A glutamate, set beside a tryptophan on one of the target's helices, is the landmark of this site: a negative charge at the edge of a largely nonpolar patch. The target is a TfoX C-terminal domain-containing protein from Bacillota, possibly just one domain of it, and the binder is a 94-residue minibinder. Every structure and outcome here comes from computational prediction, not from measurement.

Target sequence: MVELSELPNIGKVLEQELINTGTRTPTELRNVGSKAAFLRIWENDHTACLSKLCALEGAIKGIRWHDLDETKKMELKSFYQTL

Starting binder: ENESKELEAEERFIYRLAERFERRMAEAAKREKNAEDLEKVAKELFQEFLREFLEYVQKNGVSEEAIELFFLVYIAKRRAFKKIVEEKEKEQSQ

Structure prediction before any mutation:
Amino acid sequence: MVELSELPNIGKVLEQELINTGTRTPTELRNVGSKAAFLRIWENDHTACLSKLCALEGAIKGIRWHDLDETKKMELKSFYQTL
Amino acid sequence: ENESKELEAEERFIYRLAERFERRMAEAAKREKNAEDLEKVAKELFQEFLREFLEYVQKNGVSEEAIELFFLVYIAKRRAFKKIVEEKEKEQSQ
């Protein structure tokens, strides 16, 4: 599998944030899931926003985050708002 | 096996793990003199809390209900600790 930044929604900045906080590969991202990967970043930087969480979920699914179904979007928003 | 027994075991693991990290958080809150040092310790402890849960998931697999419970517990503990850090910040500004 290729680099994290070759996944949808993940640019070089988000790739570096993932690596710096312990999510190093696309396989690891899929294994831990969007919420865990996001929490790793959020613990390092509390300004991490909902769009970043959505970007990670879309990357795992192989789709643009705008294309996440409505149920998943609401789930991620609810998770984020409780932080 | 029986889904109910598995969920009970998963819940027990999550609560025991959370209790262990709560005690470590409480000890850090008593020990650290300033908010910045306390927040640094908190980041480390919450990352360990997350890591231990993910290791359990990797070894055992867990239900979706257990995953949701863990994140609810994680968030509740993180919010409570954030308030403790904020109180220490107020002490420093006085």
């Amino acid at each position: 599998m290729v680099e994290l930044s070759e996944l949808p929604n993940i640019g070089k900045v988000l790739e570096q944030e993932l690596i710096n906080t312990g999510t190093r590969t696309p396989t690891e991202l899929r294994n831990v899931g969007s919420k865990a990967a996001f929490l790793r970043i959020w613990e390092n930087d509390h300004t991490a926003c909902l769009s970043k969480l959505c970007a990670l979920e879309g990357a795992i699914k192989g789709i643009r985050w705008h294309d996440l179904d409505e149920t998943k979007k609401m789930e991620l928003k609810s998770f984020y708002q409780t932080l | 096996e029986n889904e109910s027994k598995e969920l009970e075991a998963e819940e027990r693991f999550i609560y025991r793990l959370a209790e262990r990290f709560e005690r470590r958080m409480a000890e850090a809150a008593k020990r650290e003199k300033n908010a910045e040092d306390l927040e640094k310790v908190a980041k480390e402890l919450f990352q360990e809390f997350l890591r231990e849960f993910l290791e359990y998931v990797q070894k055992n697999g867990v239900s979706e209900e257990a995953i949701e419970l863990f994140f609810l517990v994680y968030i509740a503990k993180r919010r409570a600790f954030k308030k403790i850090v904020e109180e220490k910040e107020k002490e420093q500004s006085q």

That glutamate is Glu43. At the start, the binder's second helix lays Lys43 and Gln47 against it, and Leu50 and Leu54 against the patch around target Ala36. The third helix brings Tyr74 and Arg78 to Glu43, while its Phe71, Ile75 and Arg79 cover target Leu39, Phe79 and Thr82. Edits use binder numbering, and each mutant is made from the running best and compared with it.

## Position 71: arginine

F71R is predicted to be very harmful. Phe71, on the third helix, lies against target Lys35, Ala36, Leu39 and Phe79, and with arginine there the binder finds no reliable placement. A positive charge is probably a poor match for a greasy surface bordered by a lysine.

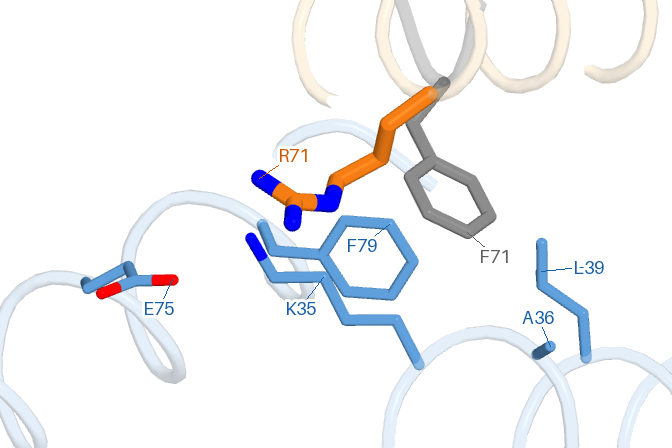
F71R laid onto the earlier pose, with the old side chain gray, the new one orange, and target residues including Lys35, Leu39 and Phe79 blue. The close-ups each come from a single predicted structure, whose polar contacts are dashed; the text counts only contacts that most of the models share.

## Position 46: leucine

The calculation strongly disfavors F46L. Phe46, on the second helix, only grazes target Glu43, yet the leucine mutant has no dependable pose. So light a contact hardly explains the loss; the ring may also support the binder's own helix packing.

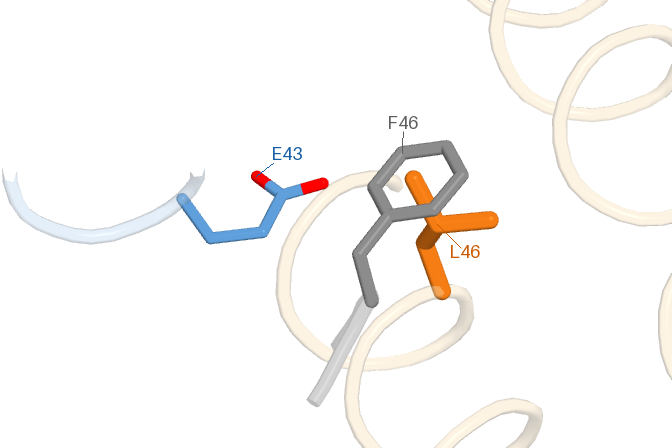
F46L beside target Glu43.

## Position 79: glutamine

For R79Q, the predicted effect is strongly positive. Arg79, on the third helix, rests on target Thr82 and hydrogen-bonds to its backbone. Glutamine gives up the packing but keeps the bond, which suggests that a shorter, neutral donor is enough.

Elsewhere, binder Lys43 gains packing and a hydrogen bond with target Asn44, and Phe46 settles against Glu43, while Leu50 leaves Ala36. Some of the benefit may come from this reseating. The mutant becomes the running best.

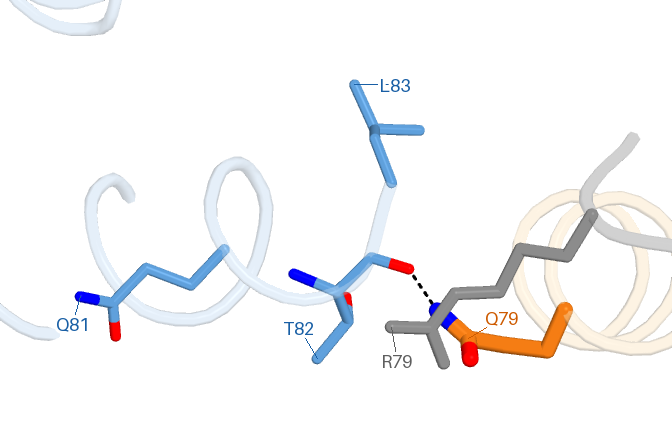
R79Q with target Gln81, Thr82 and Leu83.

## Position 46: histidine

F46H has a large negative predicted effect. Phe46 now leans on target Glu43, and histidine leaves the complex without a convincing arrangement. Being flat and aromatic seems insufficient if the ring is smaller and polar.

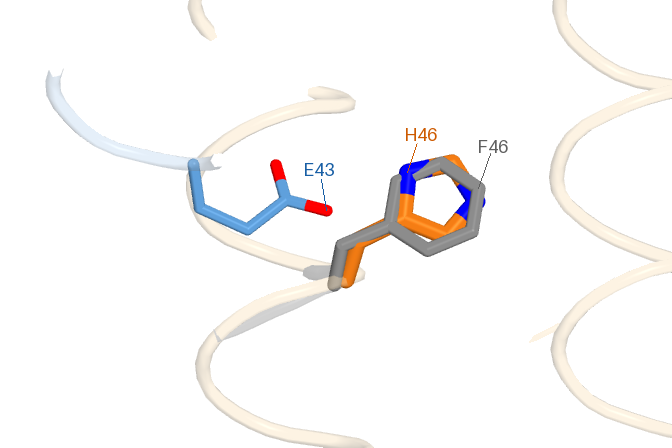
F46H laid onto the earlier pose, near target Glu43.

## Positions 43 and 74

Together, K43E/Y74F are heavily disfavored by the calculation. Binder Lys43 packs against and hydrogen-bonds to target Asn44, while Tyr74 covers Leu39 and hydrogen-bonds to Glu43. The mutant cannot be placed with confidence. One edit brings a negative charge near the target's glutamate and the other removes a hydroxyl that pairs with it, so either or both could be responsible.

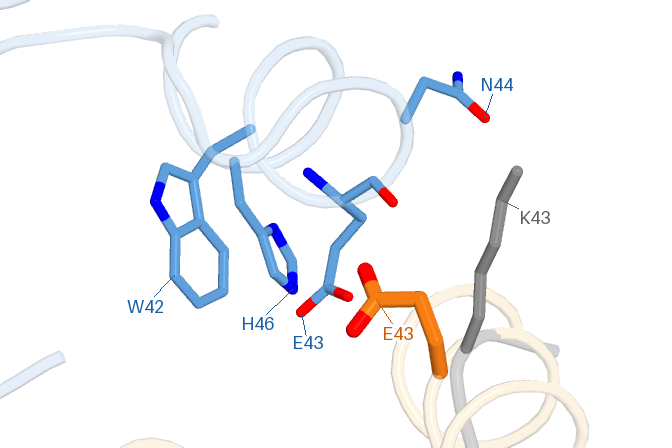
K43E laid onto the earlier pose, with target Trp42, Glu43, Asn44 and His46.

## Position 78: asparagine

R78N is predicted to do serious harm. From the third helix, Arg78 lies along target Trp42 and forms a salt bridge with Glu43. Asparagine is short and uncharged, probably unable to do either job, and no trustworthy pose emerges.

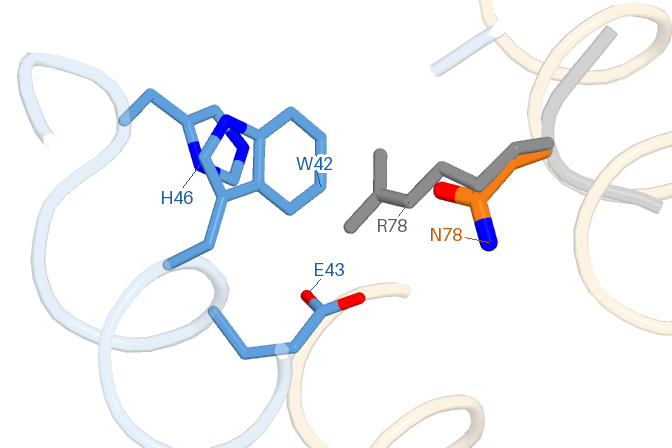
R78N laid onto the earlier pose, with target Trp42, Glu43 and His46.

## Position 50: tyrosine

The predicted effect of L50Y is sharply negative. Leu50, on the second helix, fits against target Leu39 and Arg40, whereas the tyrosine mutant has no well-defined docking. A long, rigid ring may be more than this space between the helices can take.

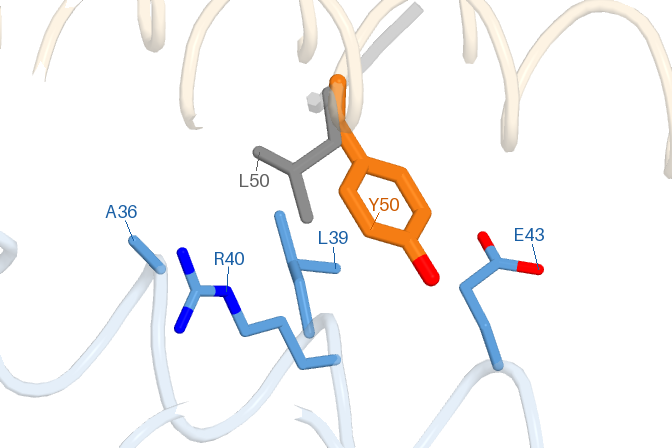
L50Y among target Ala36, Leu39, Arg40 and Glu43.

## Position 75: valine

I75V is favored by the calculation. Ile75, on the third helix, touches target Phe79 and Thr82, and valine keeps those contacts while binder Leu50 regains Ala36. Trimming a methyl group from a branched, nonpolar side chain may let the surfaces sit more comfortably together. Val75 joins Gln79 in the running best.

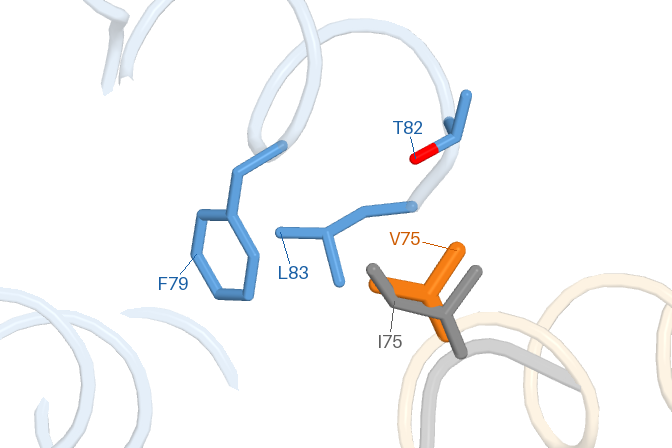
I75V with target Phe79, Thr82 and Leu83.

## Positions 47 and 78

The pair Q47L/R78L is predicted to be very harmful. Binder Gln47 rests on target Glu43 and hydrogen-bonds to Asn44; Arg78 bridges to Glu43 and touches Trp42 and Leu83. With leucine at both positions, the pose becomes uncertain. Losing the salt bridge would fit the R78N result, but the share due to Q47L cannot be separated.

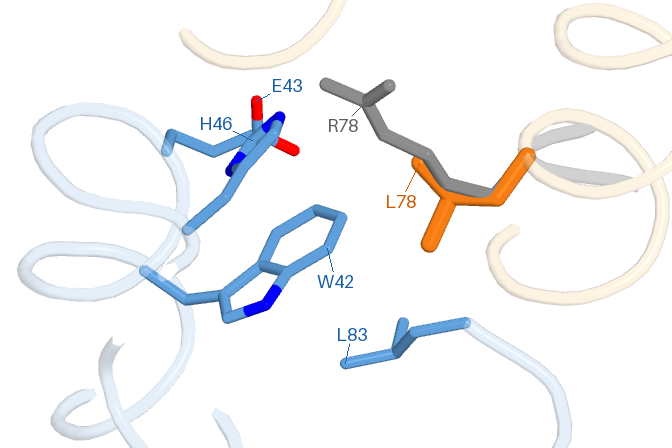
R78L laid onto the earlier pose, with target Trp42, Glu43, His46 and Leu83.

## Position 46: methionine

F46M is strongly disfavored by the calculation. The ring's contact with target Glu43 gives way to a complex with no settled geometry. Since leucine, histidine and methionine all fare badly, the position seems to need phenylalanine's combination of size, flatness and nonpolar surface.

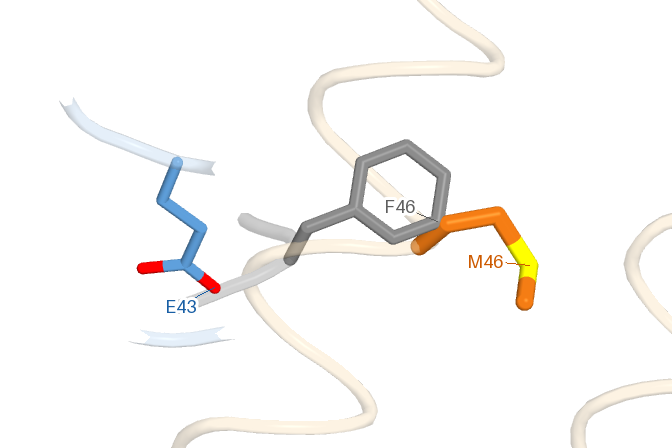
F46M next to target Glu43.

## Positions 1 and 58

For E1M/Q58N, the predicted effect is large and negative. Neither position, one at the binder's N-terminus and the other on its second helix, touches the target consistently before or after. The hydrogen bond from binder Lys43 to target Asn44 disappears, but the contacts do not explain why.

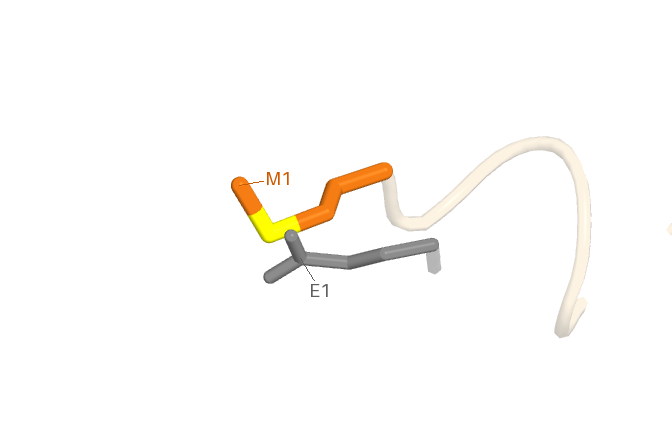
E1M, with no target residue close enough to be drawn.

## Position 58: asparagine

On its own, Q58N is predicted to be harmless, leaving things about level. Neither amide makes a lasting target contact. This points to E1M, alone or in combination, as the source of the previous loss. The running best keeps Gln58.

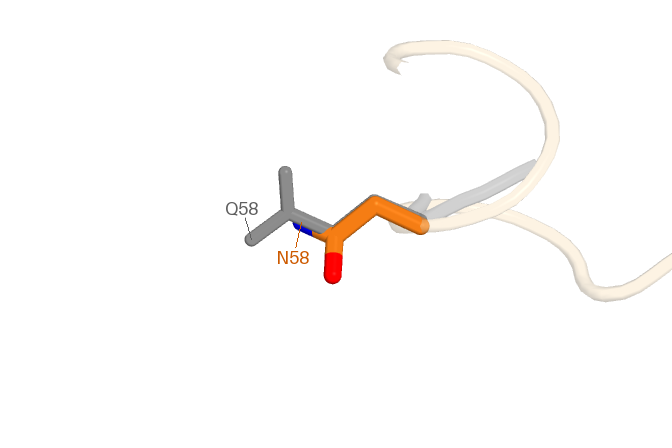
Q58N, with no target residue near enough to be drawn.

## Position 50: phenylalanine

The calculation weighs heavily against L50F. Leu50 touches target Ala36 and Leu39; phenylalanine reaches Arg40 and Glu43 as well, but the binder shifts. Binder Leu54 picks up Arg40, Tyr74 meets Phe79, and Lys82 hydrogen-bonds to the backbone of Gln81. Meanwhile, Lys43 loses target Asn44 and Phe46 loses Glu43.

As with tyrosine, the ring is probably too bulky. A side chain can touch more of the target and still disturb the fit around it.

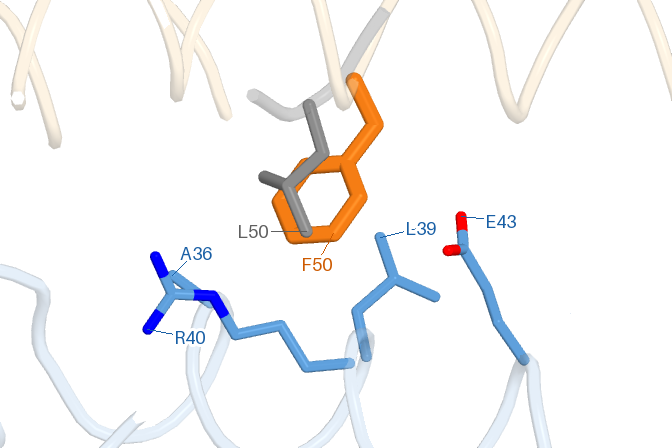
L50F among target Ala36, Leu39, Arg40 and Glu43.

## Position 87: alanine

E87A has an essentially neutral predicted effect. The position lies far along the third helix, where neither glutamate nor alanine steadily engages the target. The edit is not carried forward.

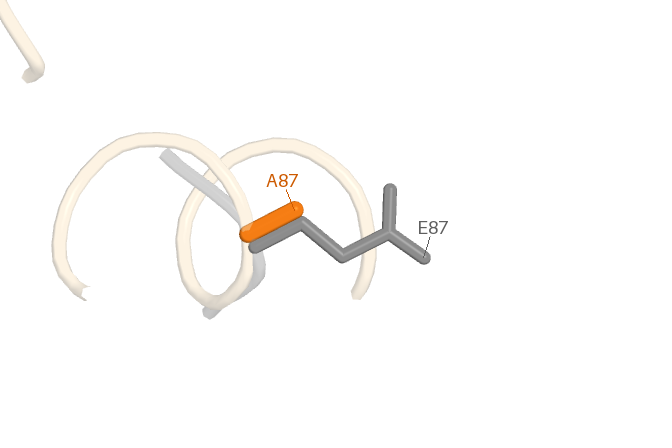
E87A, with no target residue close enough to be shown.

## Position 82: leucine

K82L is predicted to be harmful. Binder Lys82, on the third helix, hydrogen-bonds to the backbone of target Leu83, at the end of the chain. Leucine has no side-chain donor and finds no steady packing in exchange, which plausibly accounts for the loss.

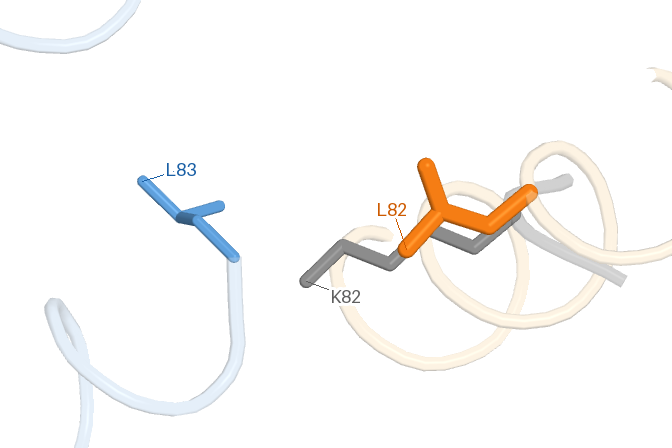
K82L near target Leu83.

## Positions 54 and 71

The combined predicted effect of L54Q/F71I is positive. Leu54, on the second helix, lies against target Val32 and Ala36. Glutamine keeps Val32 and adds hydrogen bonds to Thr23 and the backbone of Gly22, so its amide appears well suited to this border between nonpolar patch and loop. Ile71 retains phenylalanine's contacts with target Lys35, Ala36 and Phe79, but not Leu39.

The second helix also changes partners: Leu50 gains target Arg40 and Glu43, and Arg51 meets Arg40, while Lys43 releases Asn44 and Gln47 stops packing on Glu43. Neither edit is tested alone, so the credit belongs to the pair, and both enter the running best.

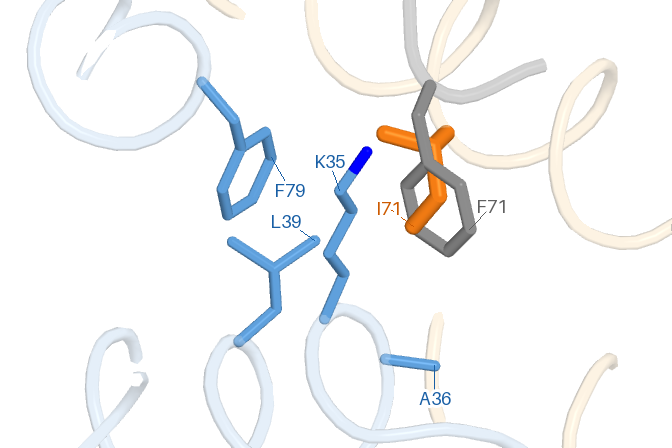
F71I with target Lys35, Ala36, Leu39 and Phe79.

## Position 43: arginine

K43R is predicted to be harmless, with no clear gain. Binder Lys43 now only brushes target Glu43 and Asn44. Arginine lies against Glu43 and His46 and hydrogen-bonds to the latter, while binder Gln47 gains a bond to the Glu43 backbone. The added contacts do not translate into a better outcome, and lysine stays.

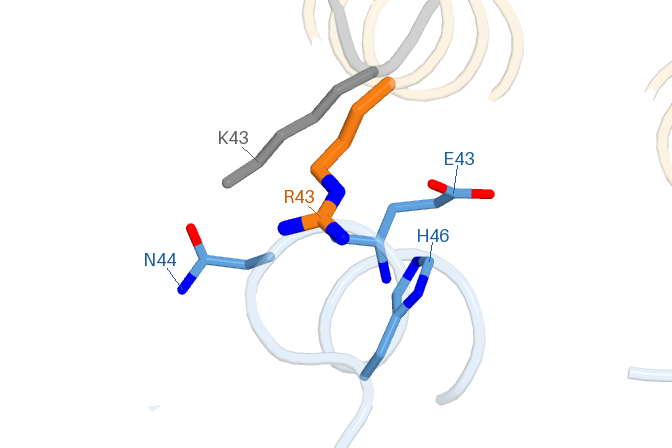
K43R with target Glu43, Asn44 and His46.

## The resulting design

The overall best carries L54Q/F71I/I75V/R79Q. The calculation favors it by a wide margin over the start, and its predicted interface is confident.

Final binder: ENESKELEAEERFIYRLAERFERRMAEAAKREKNAEDLEKVAKELFQEFLREFQEYVQKNGVSEEAIELFILVYVAKRQAFKKIVEEKEKEQSQ

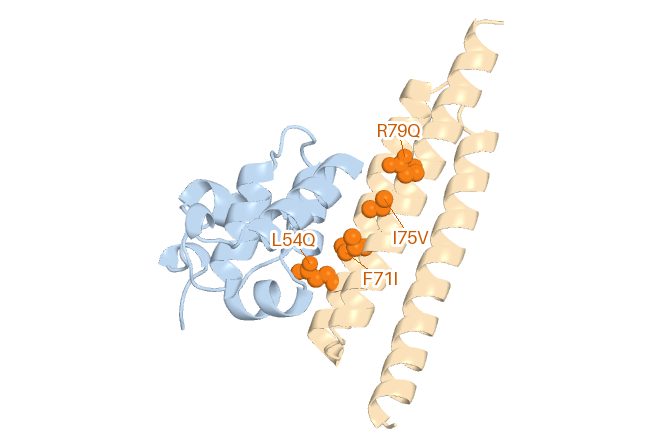
The whole final complex, with the target pale blue, the binder pale orange, and side chains that differ from the start as orange spheres.

## What the target wants

Around target Glu43, the predictions favor an arginine at binder position 78, forming a salt bridge and lying along Trp42, and a phenylalanine at 46. Tyr74 adds a hydrogen bond to Glu43, though its importance is never isolated.

Across the nonpolar patch, they favor modest aliphatic side chains: binder Leu50 against target Leu39, Arg40 and Glu43, and Val75 against Phe79 and Thr82. Ile71, against Lys35, Ala36 and Phe79, is favored together with Gln54. Binder Val57 and Ile67 cover target Val32, and Arg51 rests on Arg40.

At the rim, the preferred side chains offer hydrogen bonds. Binder Gln79 reaches the backbone of target Thr82, and Gln54 reaches Gly22 and Thr23. Gln58, unengaged when edited, bonds to target Asn31 and the Glu28 backbone in the final model. Lysine is favored over leucine at binder position 82, and lysine or arginine serves at 43.

The predictions argue against aromatic bulk at 50, arginine at 71, smaller or flexible substitutes for Phe46, and uncharged replacements for Arg78. Edits that remove polar partners of target Glu43, or bring an acid near it, also call for caution.